The starting design is a nanobody modelled against a hydrolase, resting on a largely hydrophobic helical stretch and the loops beside it.

Target sequence: MPSIEFDGDRIDYTVHGDGGSSSCVILLAGFTAPATSWRYQIPSLIQAGHCVIAVDLPGHGTAPAMPHGTTMQTRAELVHVLIEKLDLQGAAIIGGSMGGNTIWSYIDTYGTVRLRAAVVVDQTPRMLNAPEWAYGFYGYDQDAVDTFFADGIPSTGHGTPIWKRGMRLVRLLTAMGRVDRELSSPELALLNDHAKCDWRSTIRSCDLPVLFVAGSDSEFWPSAHAAAAAALAPNGASIVVPRAGHATNMERPHSVNKAVAGFLDSAS

Starting binder: QLQLVESGGGLVQAGGSLRLSCTASGSDYNMGWFRQGPGKEREFVAVIFWIGGKTYYVDSVKGRFTISRDNAKNTLYLQMNSLKSEDTAVYYCAAMDDDSPYYMYWGKGTRVTVSS

Modelled complex:
Amino acid sequence: MPSIEFDGDRIDYTVHGDGGSSSCVILLAGFTAPATSWRYQIPSLIQAGHCVIAVDLPGHGTAPAMPHGTTMQTRAELVHVLIEKLDLQGAAIIGGSMGGNTIWSYIDTYGTVRLRAAVVVDQTPRMLNAPEWAYGFYGYDQDAVDTFFADGIPSTGHGTPIWKRGMRLVRLLTAMGRVDRELSSPELALLNDHAKCDWRSTIRSCDLPVLFVAGSDSEFWPSAHAAAAAALAPNGASIVVPRAGHATNMERPHSVNKAVAGFLDSAS
Amino acid sequence: QLQLVESGGGLVQAGGSLRLSCTASGSDYNMGWFRQGPGKEREFVAVIFWIGGKTYYVDSVKGRFTISRDNAKNTLYLQMNSLKSEDTAVYYCAAMDDDSPYYMYWGKGTRVTVSS
Repeated sequence: MPSIEFDGDRIDYTVHGDGGSSSCVILLAGFTAPATSWRYQIPSLIQAGHCVIAVDLPGHGTAPAMPHGTTMQTRAELVHVLIEKLDLQGAAIIGGSMGGNTIWSYIDTYGTVRLRAAVVVDQTPRMLNAPEWAYGFYGYDQDAVDTFFADGIPSTGHGTPIWKRGMRLVRLLTAMGRVDRELSSPELALLNDHAKCDWRSTIRSCDLPVLFVAGSDSEFWPSAHAAAAAALAPNGASIVVPRAGHATNMERPHSVNKAVAGFLDSAS
Repeated sequence: QLQLVESGGGLVQAGGSLRLSCTASGSDYNMGWFRQGPGKEREFVAVIFWIGGKTYYVDSVKGRFTISRDNAKNTLYLQMNSLKSEDTAVYYCAAMDDDSPYYMYWGKGTRVTVSS
């Protein structure tokens, strides 16, 4: 398992596809999800001629446990170390859930010089709802900002009941395969840091082509979040994948793969 | 808090059978089995839903494994037949949040070793 060490932290990653590809794609999984949550995307990206780099940040997949003090900025720094160490130029970057907002944290600090395009899979840029932003996490508003995520991610009462998901659920469970005990203290701290972030200004100033993908049945936020985020971006596009929940790329891989391949082809 | 206790693991020769059990401290959960092989990530094996009792399996175990439950005993089972060396793993019982597979309760696991 290839790895990069930085200041006592270890990033694990895998490289897929041959070295003949001139364009790499970096895959960032969602909160606590392994890099193998992209298992349905990797073959499609290889077939399209990409070199694919699937990443396990600390607390994910095969990487060590998440250190205390981990923030969205910490994750952005580790993505920067990966890009610099591998000397990536003109990479596309795809993030699911919190991995999507990690892209914005990276761009906010390090800019876009190493990147050519970004894809965000089912992640609102601002989880906190406000009178002017109705695309946050269901039920999460200012009055609850310090308590809402204190014990993890609460149930929202939205989305398709899992007993009605059929093969979407089997695909999701197969891809996740994660070890899930109670969230550690640093994992809870990261979740709460993420929940207080607002990436809308970073999106407004991002000069890259960006595709925002939403599952129509996301458990966490209205699917309109993707179009709302795309409207902020100078070069944004959005899609809504029908009959897919928050784990959109795992539940409906064919639809996501088609959209991503078309987007990356047009952005090259 | 929901408590899950697995049992029934052990050493078995390839081609053999084993039955795993998981006793739950509550009812009305969708329940499943996951496993983690040596040096591998935890993977989904099978799930049984509370409503309707539908079952789903990962392809590698279809036809060999059967998930079932005894509601009177709050006990989940995994009948494993035609075992292969690739089935060697720690097997975990899981109970799932009704709206999201991301909130799971986990047992401590029971080890299954398949010798050739």

Numbering runs sequentially along each chain, not by an antibody scheme, and all substitutions are in the binder. Binder N30, F49, M96 and P101 gather around target I162, while F49 and I51 lean on target W163. Binder Y102 reaches target L172, F220, H246 and A247. All structures and outcomes here are computed, with nothing measured at the bench. The baseline is the best design so far.

## Trial 1: Y102R/Y103F

Where does Y102R/Y103F land relative to the starting baseline?

Prediction: Below it. Binder Y102 and Y103 hydrogen-bond to the backbone of target A247 and I153, respectively. Without them the binder cannot be placed reliably, and either substitution could be responsible.

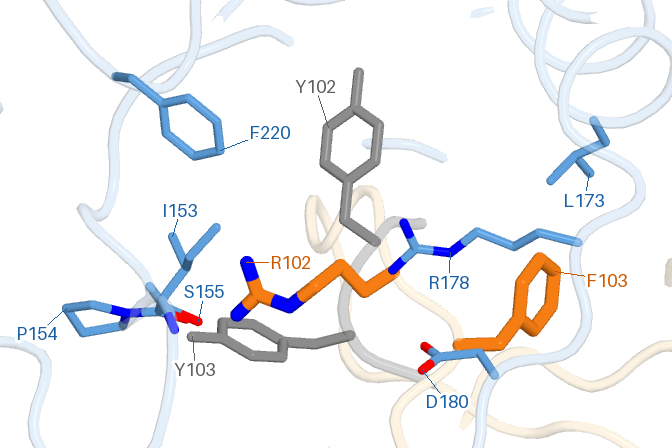
Y102R/Y103F is overlaid on the earlier pose near target I153 and F220, with old side chains gray, new ones orange and target residues blue. These views use one predicted model apiece and draw its polar contacts as dashes; some don't hold up in repeat predictions, and the text doesn't count them.

## Trial 2: I51R/D97E

Can I51R/D97E out-bind the baseline?

Prediction: Yes, by a wide margin. Arginine at 51 rests against target W163, as isoleucine does. D97 only grazes target I162, whereas E97 forms a salt bridge with target R181, probably because its extra methylene extends the charge's reach. Their separate contributions are unresolved, and both carry forward.

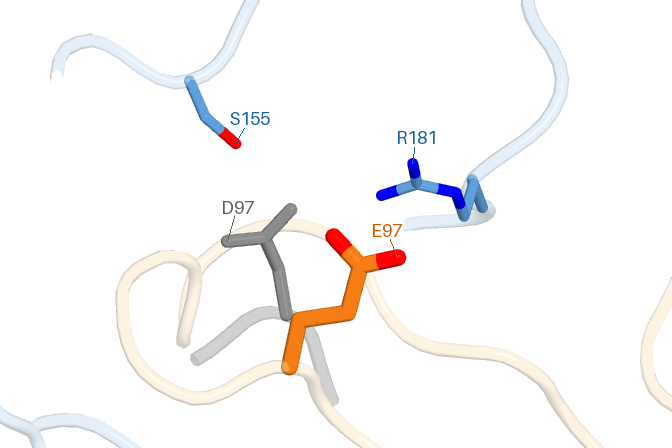
D97E is shown with target S155 and R181.

## Trial 3: M104K

Does M104K weaken the interaction with the target?

Prediction: Yes, greatly. M104 lies against target L173 and shares a backbone hydrogen bond with target R181. The variant has no dependable placement, so we can only infer that a charge suits this arrangement poorly.

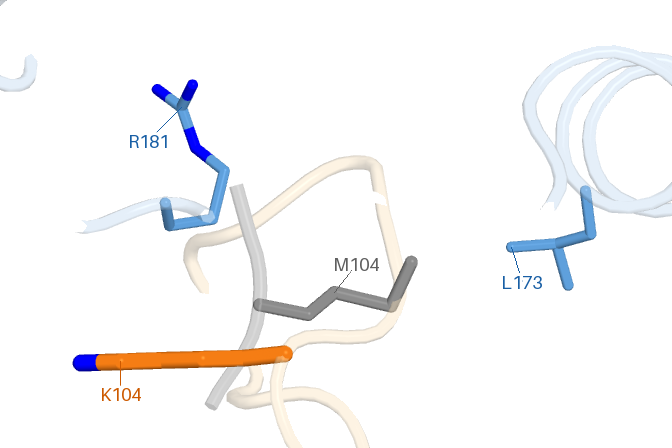
M104K is shown with target L173 and R181.

## Trial 4: Y56K/E97Q/Y102K

Where does Y56K/E97Q/Y102K stand against the baseline?

Prediction: Far below it. The variant removes the ring covering target G166, M167 and V170, the charge pairing with target R181, and the ring beside target F220. Its position on the target is uncertain, and no single loss can be blamed.

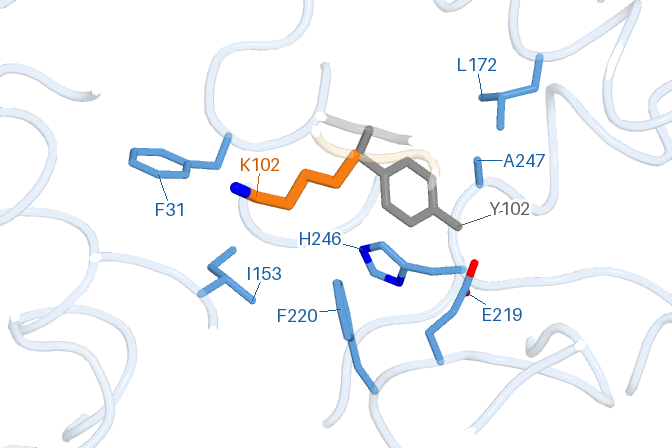
Y102K appears among target L172, E219, F220 and H246.

## Trial 5: F49Q/R51V

Can F49Q/R51V bind more tightly than the baseline?

Prediction: No, it falls short. F49 nestles against target I162, W163 and L169. Glutamine hydrogen-bonds to the backbone of the first two but keeps only the packing with W163, which V51 also touches. Binder V47 gains target L173, while M96 loses target I162. The new bonds may not repay the lost hydrophobic cover.

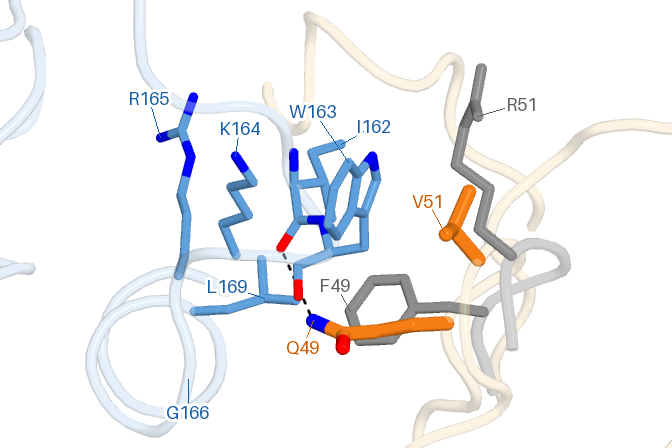
F49Q/R51V appears beside target I162, W163 and L169.

## Trial 6: N30L/D98I

Does N30L/D98I loosen the binder's hold?

Prediction: Yes, it does. L30 keeps target I162 and adds L169. I98 stays against target W163 but lacks D98's backbone hydrogen bond to I162, suggesting a shifted loop. Binder F44, D99 and P101 also lose contacts, although M96 gains target L169.

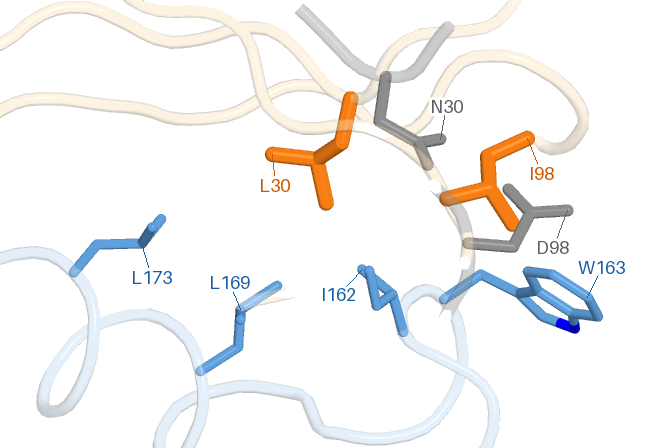
N30L/D98I is shown with target I162, W163 and L169.

## Trial 7: R51V/E97D/Y105Q

Where does R51V/E97D/Y105Q fall relative to the baseline?

Prediction: Far below it. V51 still meets target W163, but target R181 loses both its salt bridge to E97 and its hydrogen bond to Y105, with Q105 merely resting against it. Binder D99 also releases target S155. These polar losses plausibly add up.

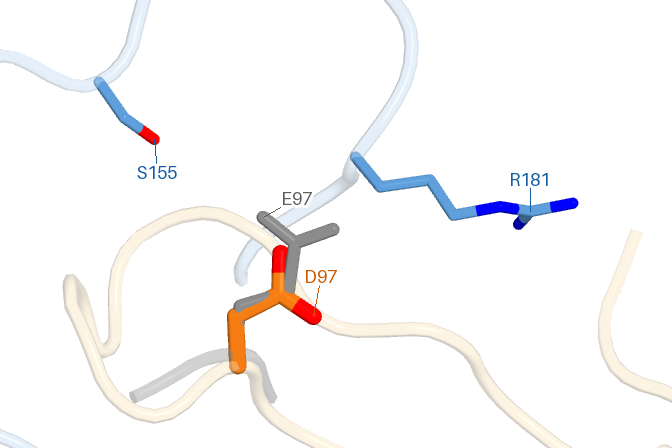
E97D is shown with target S155 and R181.

## Trial 8: D98Y

Can D98Y out-bind the baseline?

Prediction: No, it falls short. Tyrosine gives up the backbone hydrogen bond to target I162 and only brushes W163. Binder E41 gains target T36, but Y56 loses target M167 and Y102 loses target H246 and A247. The bulky ring may nudge the binder out of register.

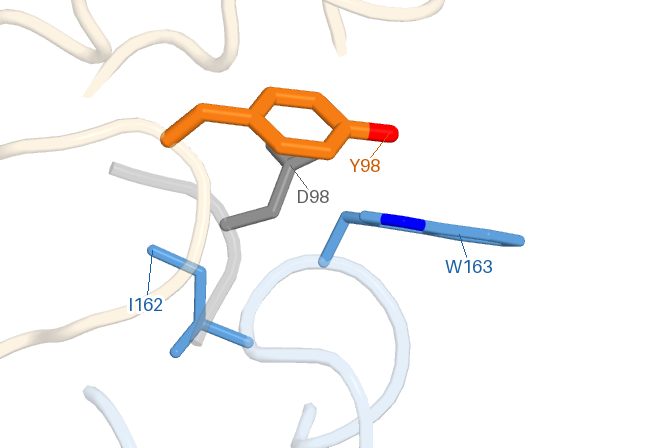
D98Y appears beside target I162 and W163.

## Trial 9: F49I/Y103F/M104Q

Does F49I/Y103F/M104Q weaken the interaction?

Prediction: Yes, severely. I49 loses target L169, and F103 trades target I153, V179 and R181 for L173. Q104 keeps neither methionine's contact with target L173 nor its backbone bond to R181. The whole binder shifts, making individual causes hard to separate.

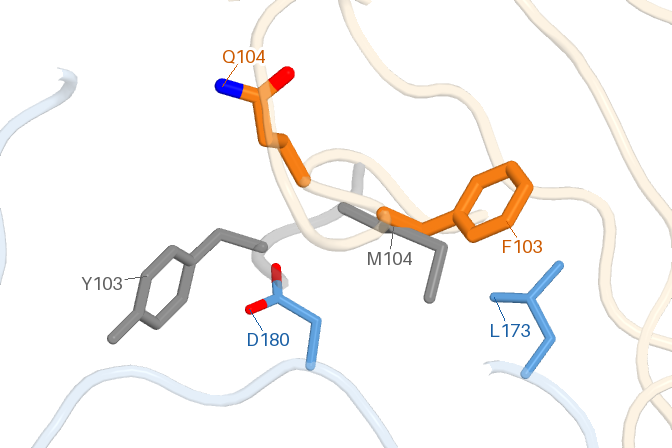
Y103F/M104Q appears near target L173 and D180, with the old binder overlaid on the new pose.

## Trial 10: R51I/E97D/Y103F

Where does R51I/E97D/Y103F land against the baseline?

Prediction: Far below it. Positions 51 and 97 revert to their starting residues, keeping contact with target W163 but breaking the salt bridge to R181. F103 retains target I153 while leaving V179 and R181. Again, a poorer grip around target R181 is a possible cause.

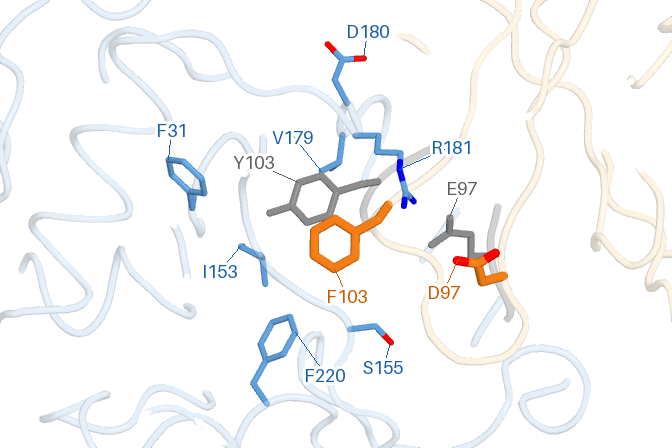
E97D/Y103F is shown with target I153, V179 and R181.

## Trial 11: E97D/M104Q

Can E97D/M104Q hold the target better than the baseline does?

Prediction: No, it binds less well. Aspartate keeps the charge but appears too short to bridge to target R181. Q104 still touches target L173 but loses the backbone bond to R181. Binder R42 and F44 also part from target R178 and L173, respectively.

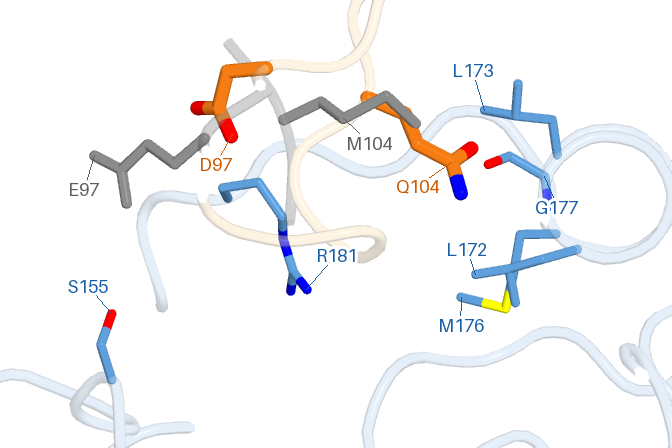
E97D/M104Q appears with target L173 and R181.

## Trial 12: R51W/E97Q

Does R51W/E97Q weaken binding?

Prediction: Yes, it does. Tryptophan meets target W163, like every residue tried at 51. Glutamine has glutamate's length without its charge and scarcely reaches target R181. Position 97 probably needs both properties, though W51 may share the blame.

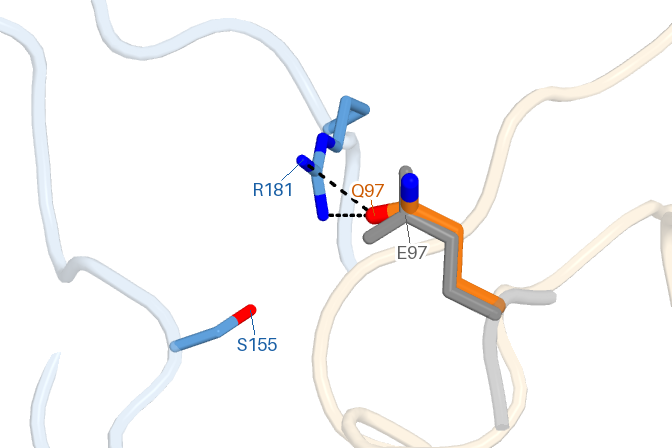
E97Q is shown with target S155 and R181.

## Trial 13: Y103H

Where does Y103H land relative to the baseline?

Prediction: Above it. Tyrosine's packing against target I153, V179 and R181 gives way to a hydrogen bond from histidine to the I153 backbone. The smaller polar ring may fit these loops better, even though binder Y102 loses its hydrogen bond to target E219. Y103H carries forward.

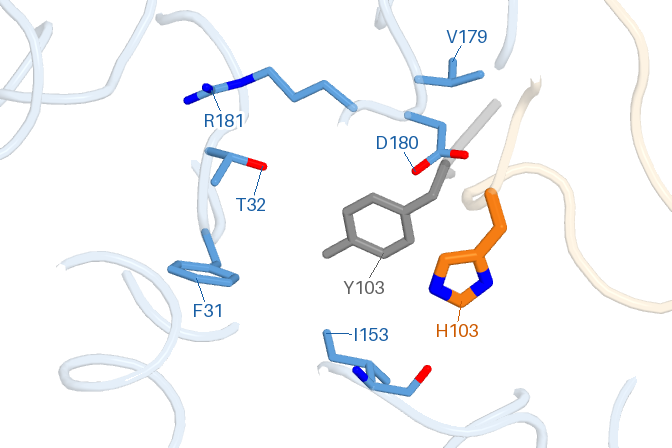
Y103H appears among target I153, V179 and R181.

## Trial 14: M104K

Can M104K out-bind a baseline that now contains H103?

Prediction: No, it falls short. Here methionine only skims target L173 and V179, while K104 makes backbone hydrogen bonds with target V179 and R181. Relative to this baseline, E97 gains the bridge to target R181, and Y102 gains target M176 and E219. However, Y102 and H103 lose their bonds to the backbone of target A247 and I153. This mixed exchange does not readily explain the decline.

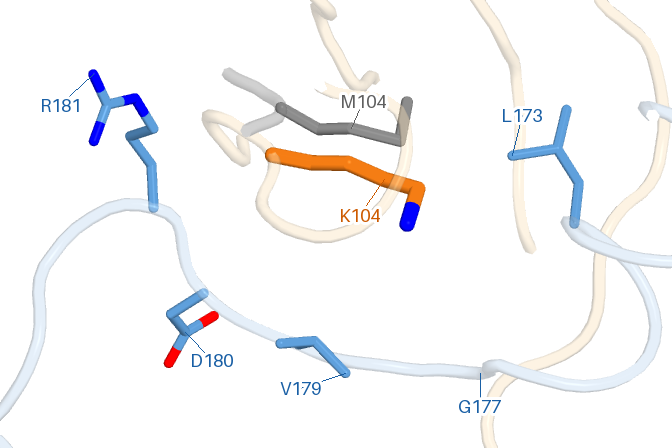
M104K is shown with target L173, V179 and R181.

## Trial 15: M31L/F49V/M104K

Does M31L/F49V/M104K weaken the interaction?

Prediction: No, the interaction tightens. Replacing the loosely engaged methionine, K104 again pairs its backbone with target V179 and R181, and now also hydrogen-bonds to the backbone of G177. V49 keeps target I162 and W163 but loses L169. Binder V47 gains target L173, Y102 gains target M176 and E219, and H103 loses its bond to target I153.

Neither residue at 31 contacts the target steadily, so any effect there is presumably indirect. Since M104K alone fares worse, its partners may help seat it. All three substitutions are kept.

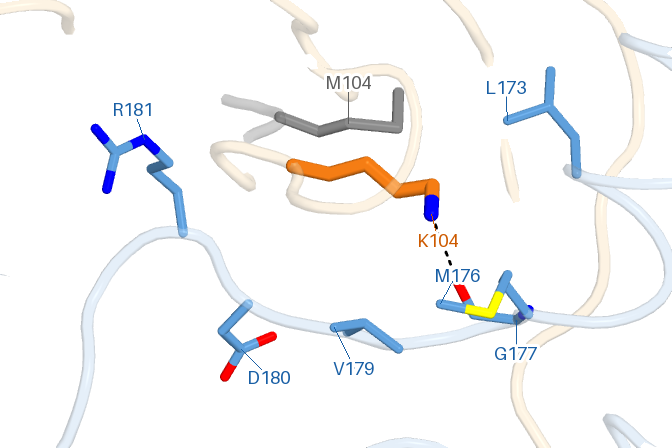
M104K is shown with target G177, V179 and R181.

## What the target favors

The best design overall carries M31L/F49V/I51R/D97E/Y103H/M104K. Its interface is modelled with confidence, and it is predicted to bind far better than the start.

Final binder: QLQLVESGGGLVQAGGSLRLSCTASGSDYNLGWFRQGPGKEREFVAVIVWRGGKTYYVDSVKGRFTISRDNAKNTLYLQMNSLKSEDTAVYYCAAMEDDSPYHKYWGKGTRVTVSS

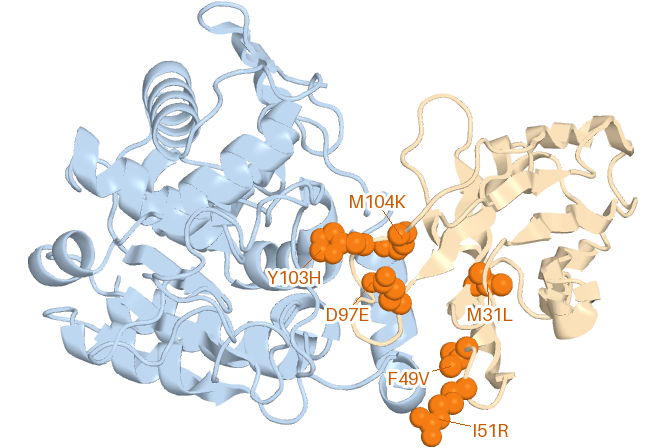
The final complex shows the target in pale blue and the binder in pale orange, with side chains changed from the start as orange spheres.

The predictions favor nonpolar cover over target I162, W163 and L173, supplied by binder F44, V47, V49, M96 and P101, with tyrosines retained at 56 and 102. They also favor a polar grip around target R181, with a long acidic side chain at binder 97 and backbone pairing from 104. Histidine is preferred to tyrosine at binder 103. Arginine at 51 belongs to the improved designs, though its own contribution is never isolated.

The predictions discourage bulky hydrophobic replacements for binder D98, along with combinations that shorten or neutralize E97 or put a positive charge at 102. Lysine at 104 depends on its company: it is disfavored alone and favored together with L31 and V49.